Engineer: The target is the 4Fe-4S single cluster domain-containing protein from Succinimonas amylolytica.

Target sequence: MTNEPLFNVAHIKLRTAVEGPFARCCIWFQGCLLKCPGCINPELQPLSPSHLCSLSRLTGIIADTRDKFNIEGVTFSGGEPLLQQNLWLLCREIRALGLGIIIFTGFTPEKIPQKIREHADLVLAGPYIAARHDDSRFLLGSQNKQIIEFSDRYHDQLSYFEMAAHDIMEEVCLGEAEIFFNGN

Starting minibinder: MSYEEQKAAAIQRLISLVAAYWRYAHKSEKLREELRRQIREAKKELRERFGVPVHFFFRPRFRL

Folding the sequences together gives this model.
Amino acid sequence: MTNEPLFNVAHIKLRTAVEGPFARCCIWFQGCLLKCPGCINPELQPLSPSHLCSLSRLTGIIADTRDKFNIEGVTFSGGEPLLQQNLWLLCREIRALGLGIIIFTGFTPEKIPQKIREHADLVLAGPYIAARHDDSRFLLGSQNKQIIEFSDRYHDQLSYFEMAAHDIMEEVCLGEAEIFFNGN
Amino acid sequence: MSYEEQKAAAIQRLISLVAAYWRYAHKSEKLREELRRQIREAKKELRERFGVPVHFFFRPRFRL
Repeated sequence: MTNEPLFNVAHIKLRTAVEGPFARCCIWFQGCLLKCPGCINPELQPLSPSHLCSLSRLTGIIADTRDKFNIEGVTFSGGEPLLQQNLWLLCREIRALGLGIIIFTGFTPEKIPQKIREHADLVLAGPYIAARHDDSRFLLGSQNKQIIEFSDRYHDQLSYFEMAAHDIMEEVCLGEAEIFFNGN
Repeated sequence: MSYEEQKAAAIQRLISLVAAYWRYAHKSEKLREELRRQIREAKKELRERFGVPVHFFFRPRFRL
């Protein structure tokens, strides 16, 4: 019986250009309690386990990816990353590797845990609201979403998220027996 | 068309439908629902006819 924190992971893309600035590793966590109308990823809503990964396992994957693909950072997405009880511990390990951390969350800014504020660099916060759709800001999706800096790491990269009228940016991975879409 | 050609065409149709959805779906509820229907059917065809499940990992922007 290990004492390591476990994380419910739906998918990992080792290197992506469409989940934040620079080359990034992106982790999609399983589970979301927000019942946003128009959720494009309803299969990420169930809380039941998808792939339970230990802190050391995830840290190892990220370190190997940094060495192999020269990523600048990690993006947390999925259902709701902030449901992962020990996410701040993973953030701390990622920062120890010299990597930046961006989190896409449906939580409002006031609900973001203090430990996340201390160990992450940038958060895109707030639920998607279809009536407030926002074509002018890349990756935000609705006008109620906010960009919050917890460090200066991405200060010069905020235009990545705020440029008007972005073209569609997506990646398609043709695996051996299945297809993955991400981005936009 | 051969099986592999039909499979490739089904994949291309799905890619085109998803691109159209992102570009146009916010402009009309009727168009959004029709594109969503066609995307569901294209995913079903790939899964059932060609044995290719499709996984979406997009940020929420509008309903699918």

Analyst: All structures and outcomes here come from computational prediction rather than measurement.

Engineer: The first variant combines L14M and R59I. Binder L14 rests on target F181, while binder R59 forms a salt bridge with target E19 and contacts F104, L139 and N184. Is this predicted to be the better binder?

Analyst: No, predicted worse, and it cannot be placed reliably on the target. Isoleucine cannot make that salt bridge, which may matter, but L14M could also contribute.

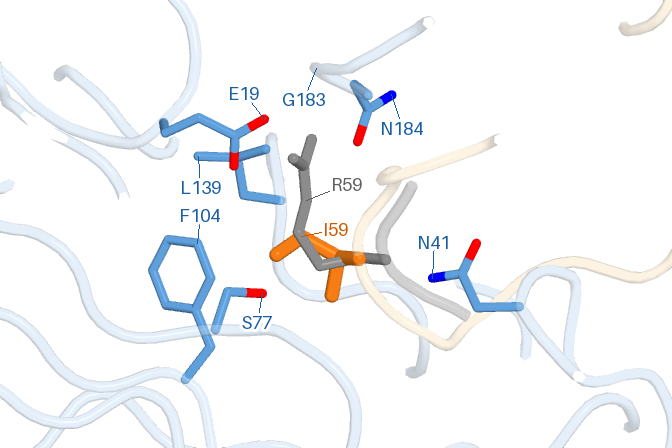
R59I near target E19, F104, L139 and N184, with the old side chain gray, the new one orange and target residues blue. Only one of the repeated predictions is pictured each time, with dashes for its possible hydrogen bonds; only those that persist from model to model count as bonds in the text.

Engineer: H55, in the binder's strand, hydrogen-bonds to target E178, lies against F180 and pairs through its backbone with I179 and F181. Is H55K likely to hurt?

Analyst: Yes, it likely does, and no dependable binding mode emerges. Lysine could complement E178's charge, so histidine's compact, hydrogen-bonding ring probably matters more than charge.

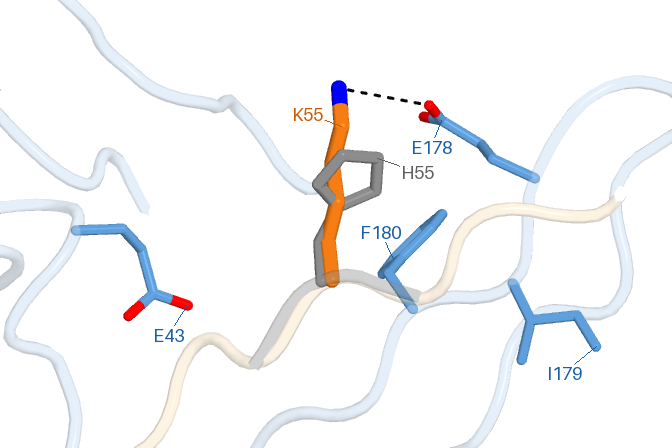
H55K beside target E178, I179 and F180.

Engineer: Binder P53 touches target E178 and makes a backbone hydrogen bond with I179. How does P53R rank against the starting design?

Analyst: The variant is predicted to be stronger and becomes the working design. Backbone pairing extends to target A177, and binder K7 reaches the backbone of target E176. Arginine supplies the backbone NH that proline lacks, which plausibly lengthens the pairing between strands.

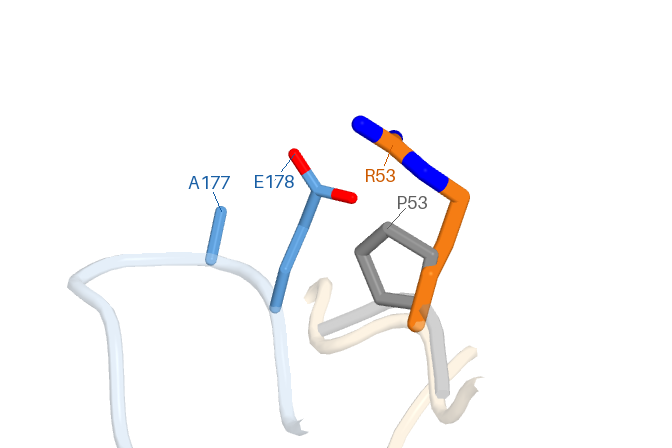
P53R beside target A177 and E178.

Engineer: Binder F57 nestles among target H11, W28, L44, F180 and N182. After F57N, is binding more or less avid?

Analyst: Far less avid, by prediction, with no trustworthy placement. Small, polar asparagine presumably cannot fill this largely aromatic pocket.

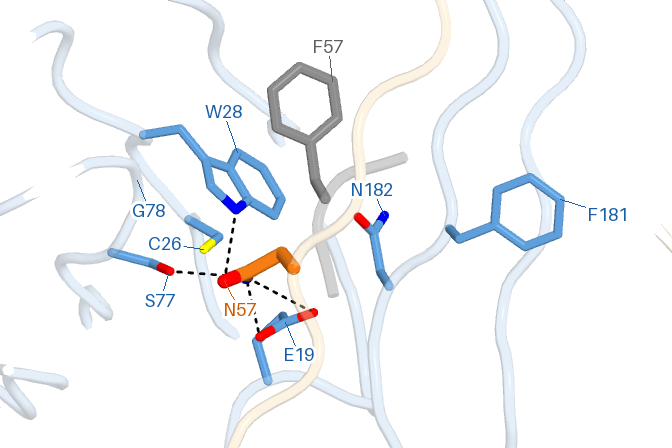
F57N with target W28, F181 and N182.

Engineer: V52, just before the binder's strand, contacts target A177, E178 and I179. Does V52A make a better binder?

Analyst: No, predicted comparable, so valine stays. Alanine only grazes A177 and I179, suggesting that this packing contributes little.

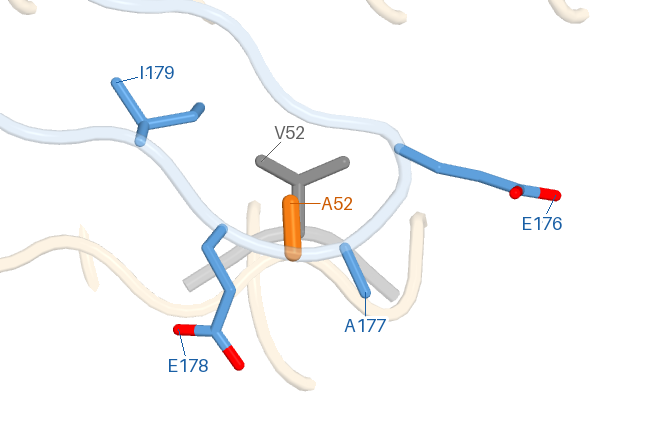
V52A near target A177, E178 and I179.

Engineer: R23, in the binder's first helix, leans on target I168. Would R23M weaken the interaction?

Analyst: No, it probably stays the same, and the substitution is not kept. Methionine just brushes I168, so the arginine's charge seems dispensable.

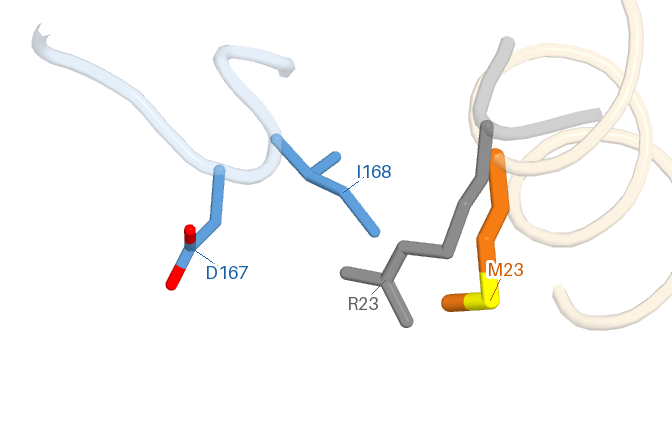
R23M near target D167 and I168.

Engineer: Back to binder H55, which contacts target E178 and F180 within the paired strands. Which binds more strongly, H55P or the working design?

Analyst: The working design, by a wide predicted margin, and the variant's position is uncertain. Proline removes both the imidazole and the backbone NH, probably disrupting the middle of the strand pairing.

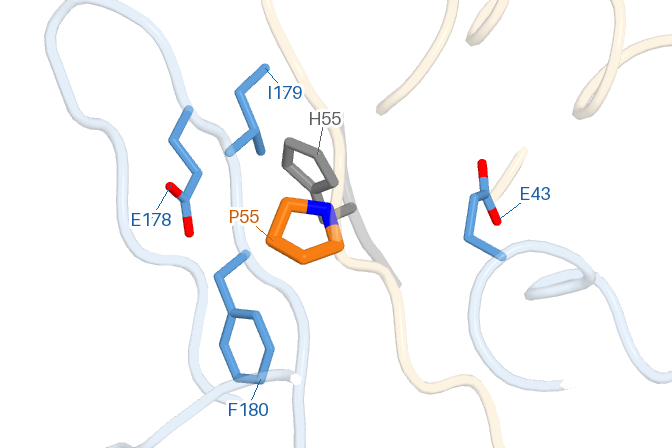
H55P beside target E178, I179 and F180.

Engineer: And R23A, again at the binder residue touching target I168? More or less avid?

Analyst: Apparently neither; predicted binding is unchanged, so arginine remains. Alanine makes no consistent target contact. Together with R23M, that suggests a peripheral position.

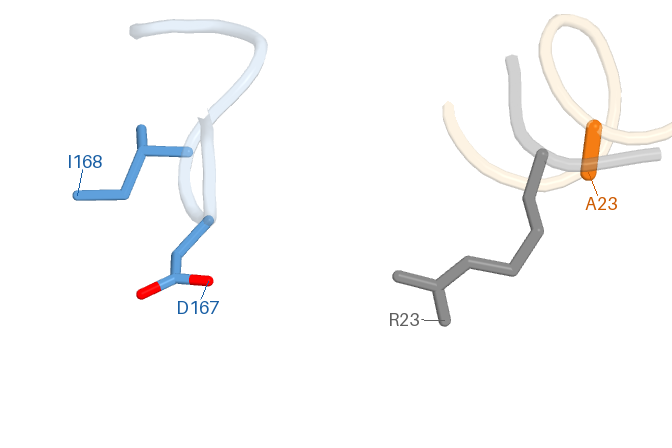
R23A near target D167 and I168.

Engineer: Next come W22M and F62Y together. The binder's helical W22 touches target N184, and F62 in its tail skims G38 and I40. Is this variant better?

Analyst: Yes, predicted better, and both substitutions enter the working design. M22 only grazes target E170, and Y62 target I40. Binder R59 gains a hydrogen bond to target S77, and binder R61 one to N184's backbone. The benefit may be indirect, and neither substitution can be credited alone.

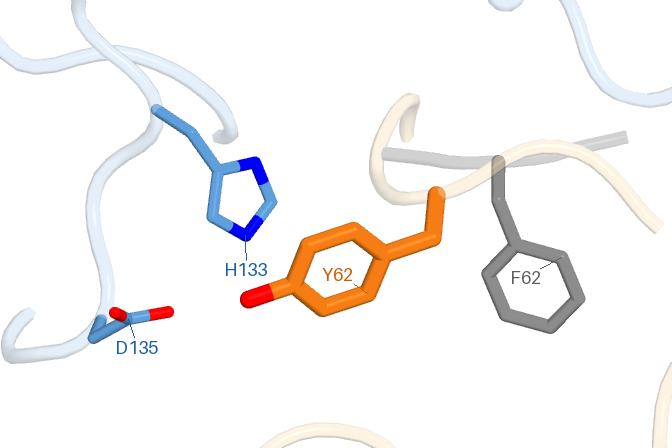
F62Y near target H133 and D135, with the old binder laid onto the new pose.

Engineer: That tail residue, R61, lies against target N184 and hydrogen-bonds to its backbone. Is R61P likely to hurt?

Analyst: Yes, binding is predicted to weaken. Proline makes only glancing contact with target Y128 and H133, and binder R59 loses contacts with target G183 and N184. Losing arginine's hydrogen bonding and stiffening the tail could both contribute.

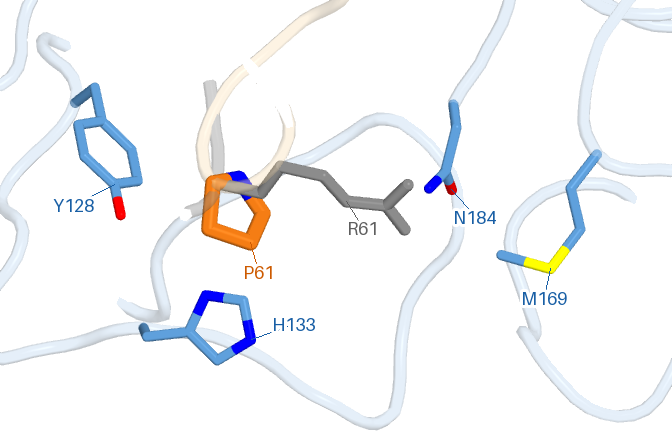
R61P among target Y128, H133 and N184.

Engineer: Binder R53 now forms a salt bridge with target E43, and binder H55 still hydrogen-bonds to target E178. Rank R53F plus H55F against the working design.

Analyst: The working design is predicted to bind far more strongly, and the variant has no credible placement. Phenylalanines offer these glutamates neither charge nor hydrogen bonds, a plausible cause, though the individual effects cannot be separated.

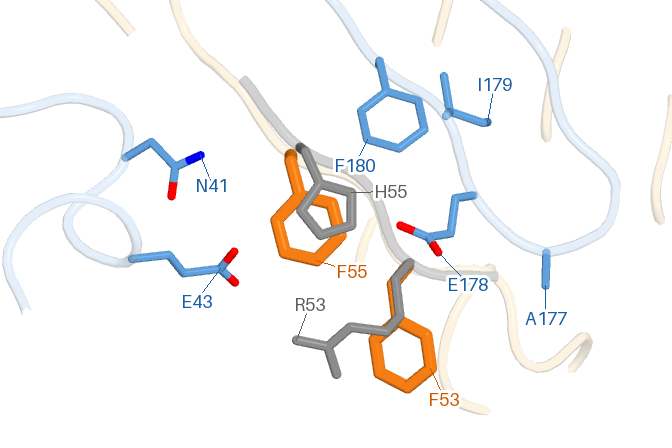
R53F and H55F near target E43, E178 and F180, with the variant laid onto the earlier design's pose.

Engineer: F58, just past the binder's strand, contacts target I40, E170 and F181 through N184. Does F58L bind more or less avidly?

Analyst: More avidly, the prediction suggests, so it joins the working design. Leucine touches just F181, N182 and G183. Binder F57 gains a backbone hydrogen bond with target G183, while binder R59 exchanges its bond to target S77 for one to L139's backbone. A smaller hydrophobic side chain may let its neighbors settle better.

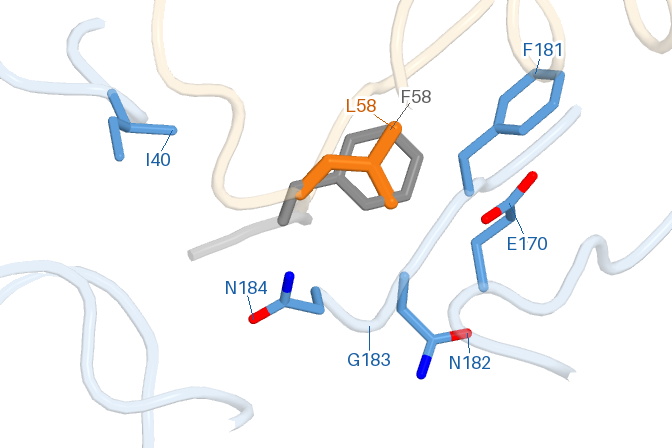
F58L among target I40, E170 and F181 through N184.

Engineer: Binder M22 now brushes target N184, while binder R61 touches target H133 and forms a salt bridge with D135. Do M22F and R61M together improve binding?

Analyst: No, predicted far worse. F22 contacts target I40, I168 and N184, and M61 keeps H133, but the salt bridge disappears, as does binder F57's bond to target G183. Losing arginine would fit the R61P result, yet M22F may share responsibility.

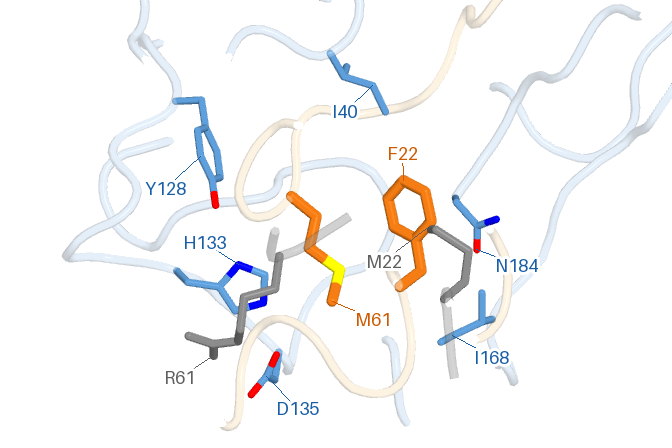
M22F and R61M with target I40, H133, D135, I168 and N184.

Engineer: V54, in the binder's strand, sits against target I179 and F181. Would V54W hurt?

Analyst: Yes, a large loss is predicted. Tryptophan hardly engages either residue, and binder V52 loses contact with target A177 and E178. The indole is probably too bulky for this spot.

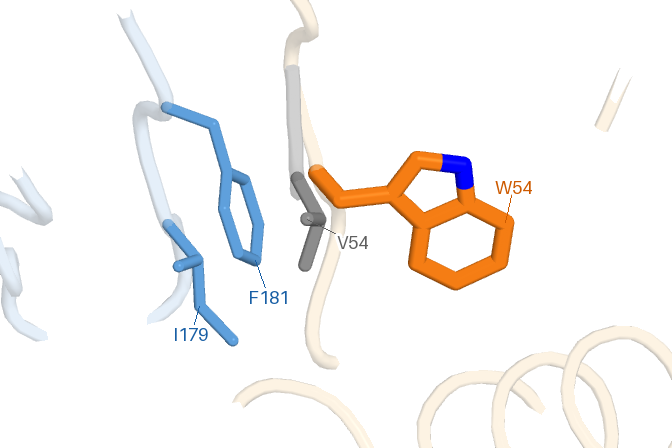
V54W beside target I179 and F181.

Engineer: Binder F56 also rests on target F181. Which is stronger, F56R or the working design?

Analyst: The working design, by far, according to the prediction. Arginine still touches F181, so the contacts alone don't explain it. A charge may be poorly tolerated in the hydrophobic cluster around that ring.

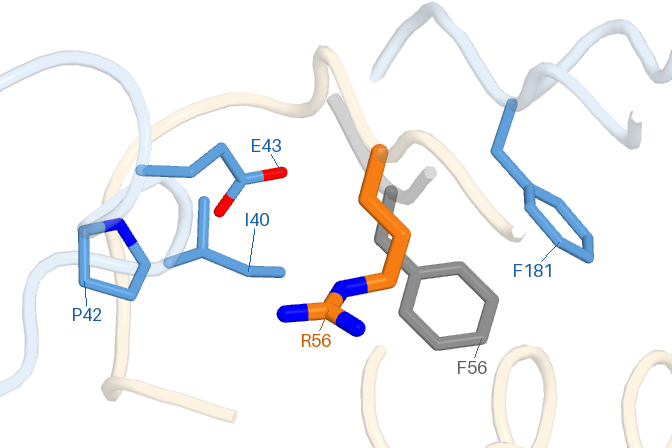
F56R with target I40, P42, E43 and F181.

Engineer: I15, in the binder's first helix, contacts target V172 and F181. More or less avid after I15T?

Analyst: Less avid, as modelled. Threonine keeps both contacts, but binder I11 loses target L174, and binder R59's hydrogen bonds shift. A smaller, more polar residue likely covers this greasy patch less well.

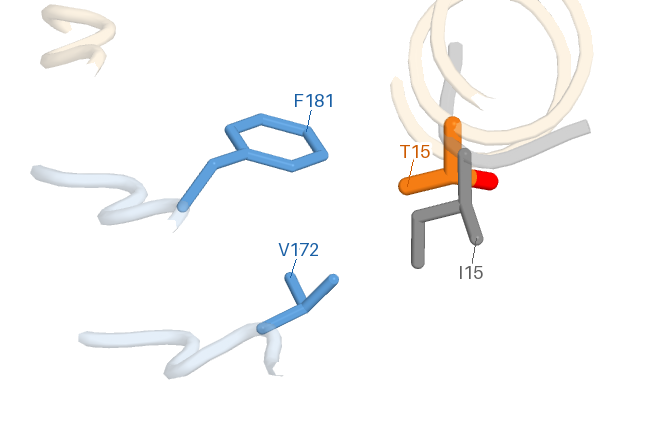
I15T beside target V172 and F181.

Engineer: Binder L58 lies against target F181, N182 and G183. Is L58K the better binder?

Analyst: No, predicted far worse. Lysine gains a salt bridge with target E170 and a hydrogen bond to N184's backbone, but binder F57 loses its contact with target N182 and its bond to G183. The new polar contacts apparently cannot replace leucine's hydrophobic fit.

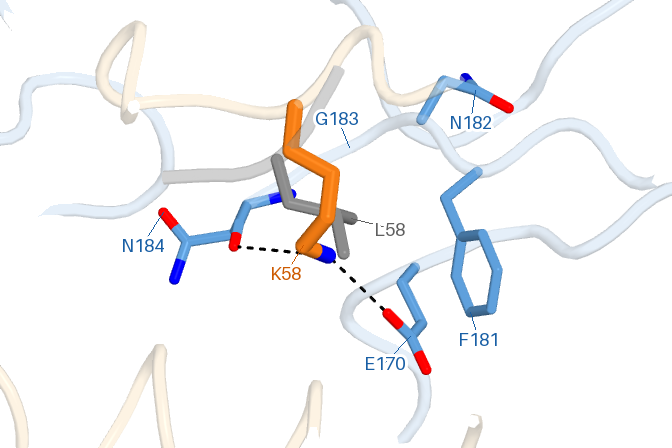
L58K among target E170 and F181 through N184.

Engineer: Which design is best overall?

Analyst: The one carrying W22M, P53R, F58L and F62Y. It is predicted to bind far better than the start, with a confidently modelled interface.

Final sequence: MSYEEQKAAAIQRLISLVAAYMRYAHKSEKLREELRRQIREAKKELRERFGVRVHFFLRPRYRL

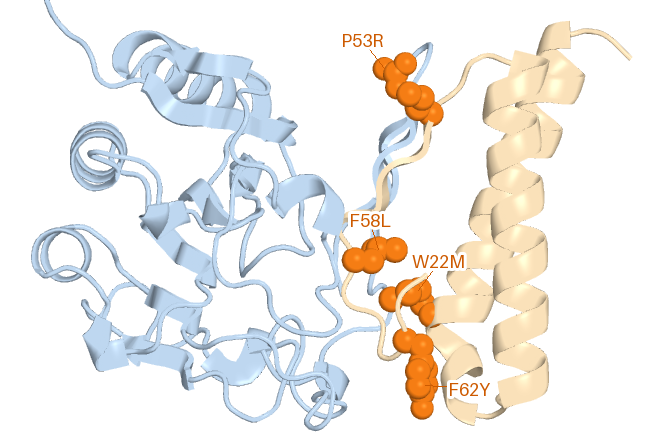
The final complex, with the target pale blue, the binder pale orange and side chains that differ from the start as orange spheres.

Engineer: What does this target want from a binder?

Analyst: The predictions favor a binder strand, residues 53 to 57, pairing with the target's backbone from A177 to G183. They prefer arginine to proline at 53, histidine at 55 beside target E178, and phenylalanine at 57 for the pocket around target W28 and F180.

Around target F181, they favor hydrophobic side chains of the right size: isoleucine at binder position 15, valine at 54, phenylalanine at 56 and leucine at 58. The best design also keeps arginines at 59 and 61, facing target E19 and D135, although R59 was only changed alongside another residue. Binder positions 23 and 52 appear tolerant.

The predictions argue against proline in the strand or at 61, excess bulk at 54, and polar or charged replacements in the hydrophobic contacts, even when they add a salt bridge.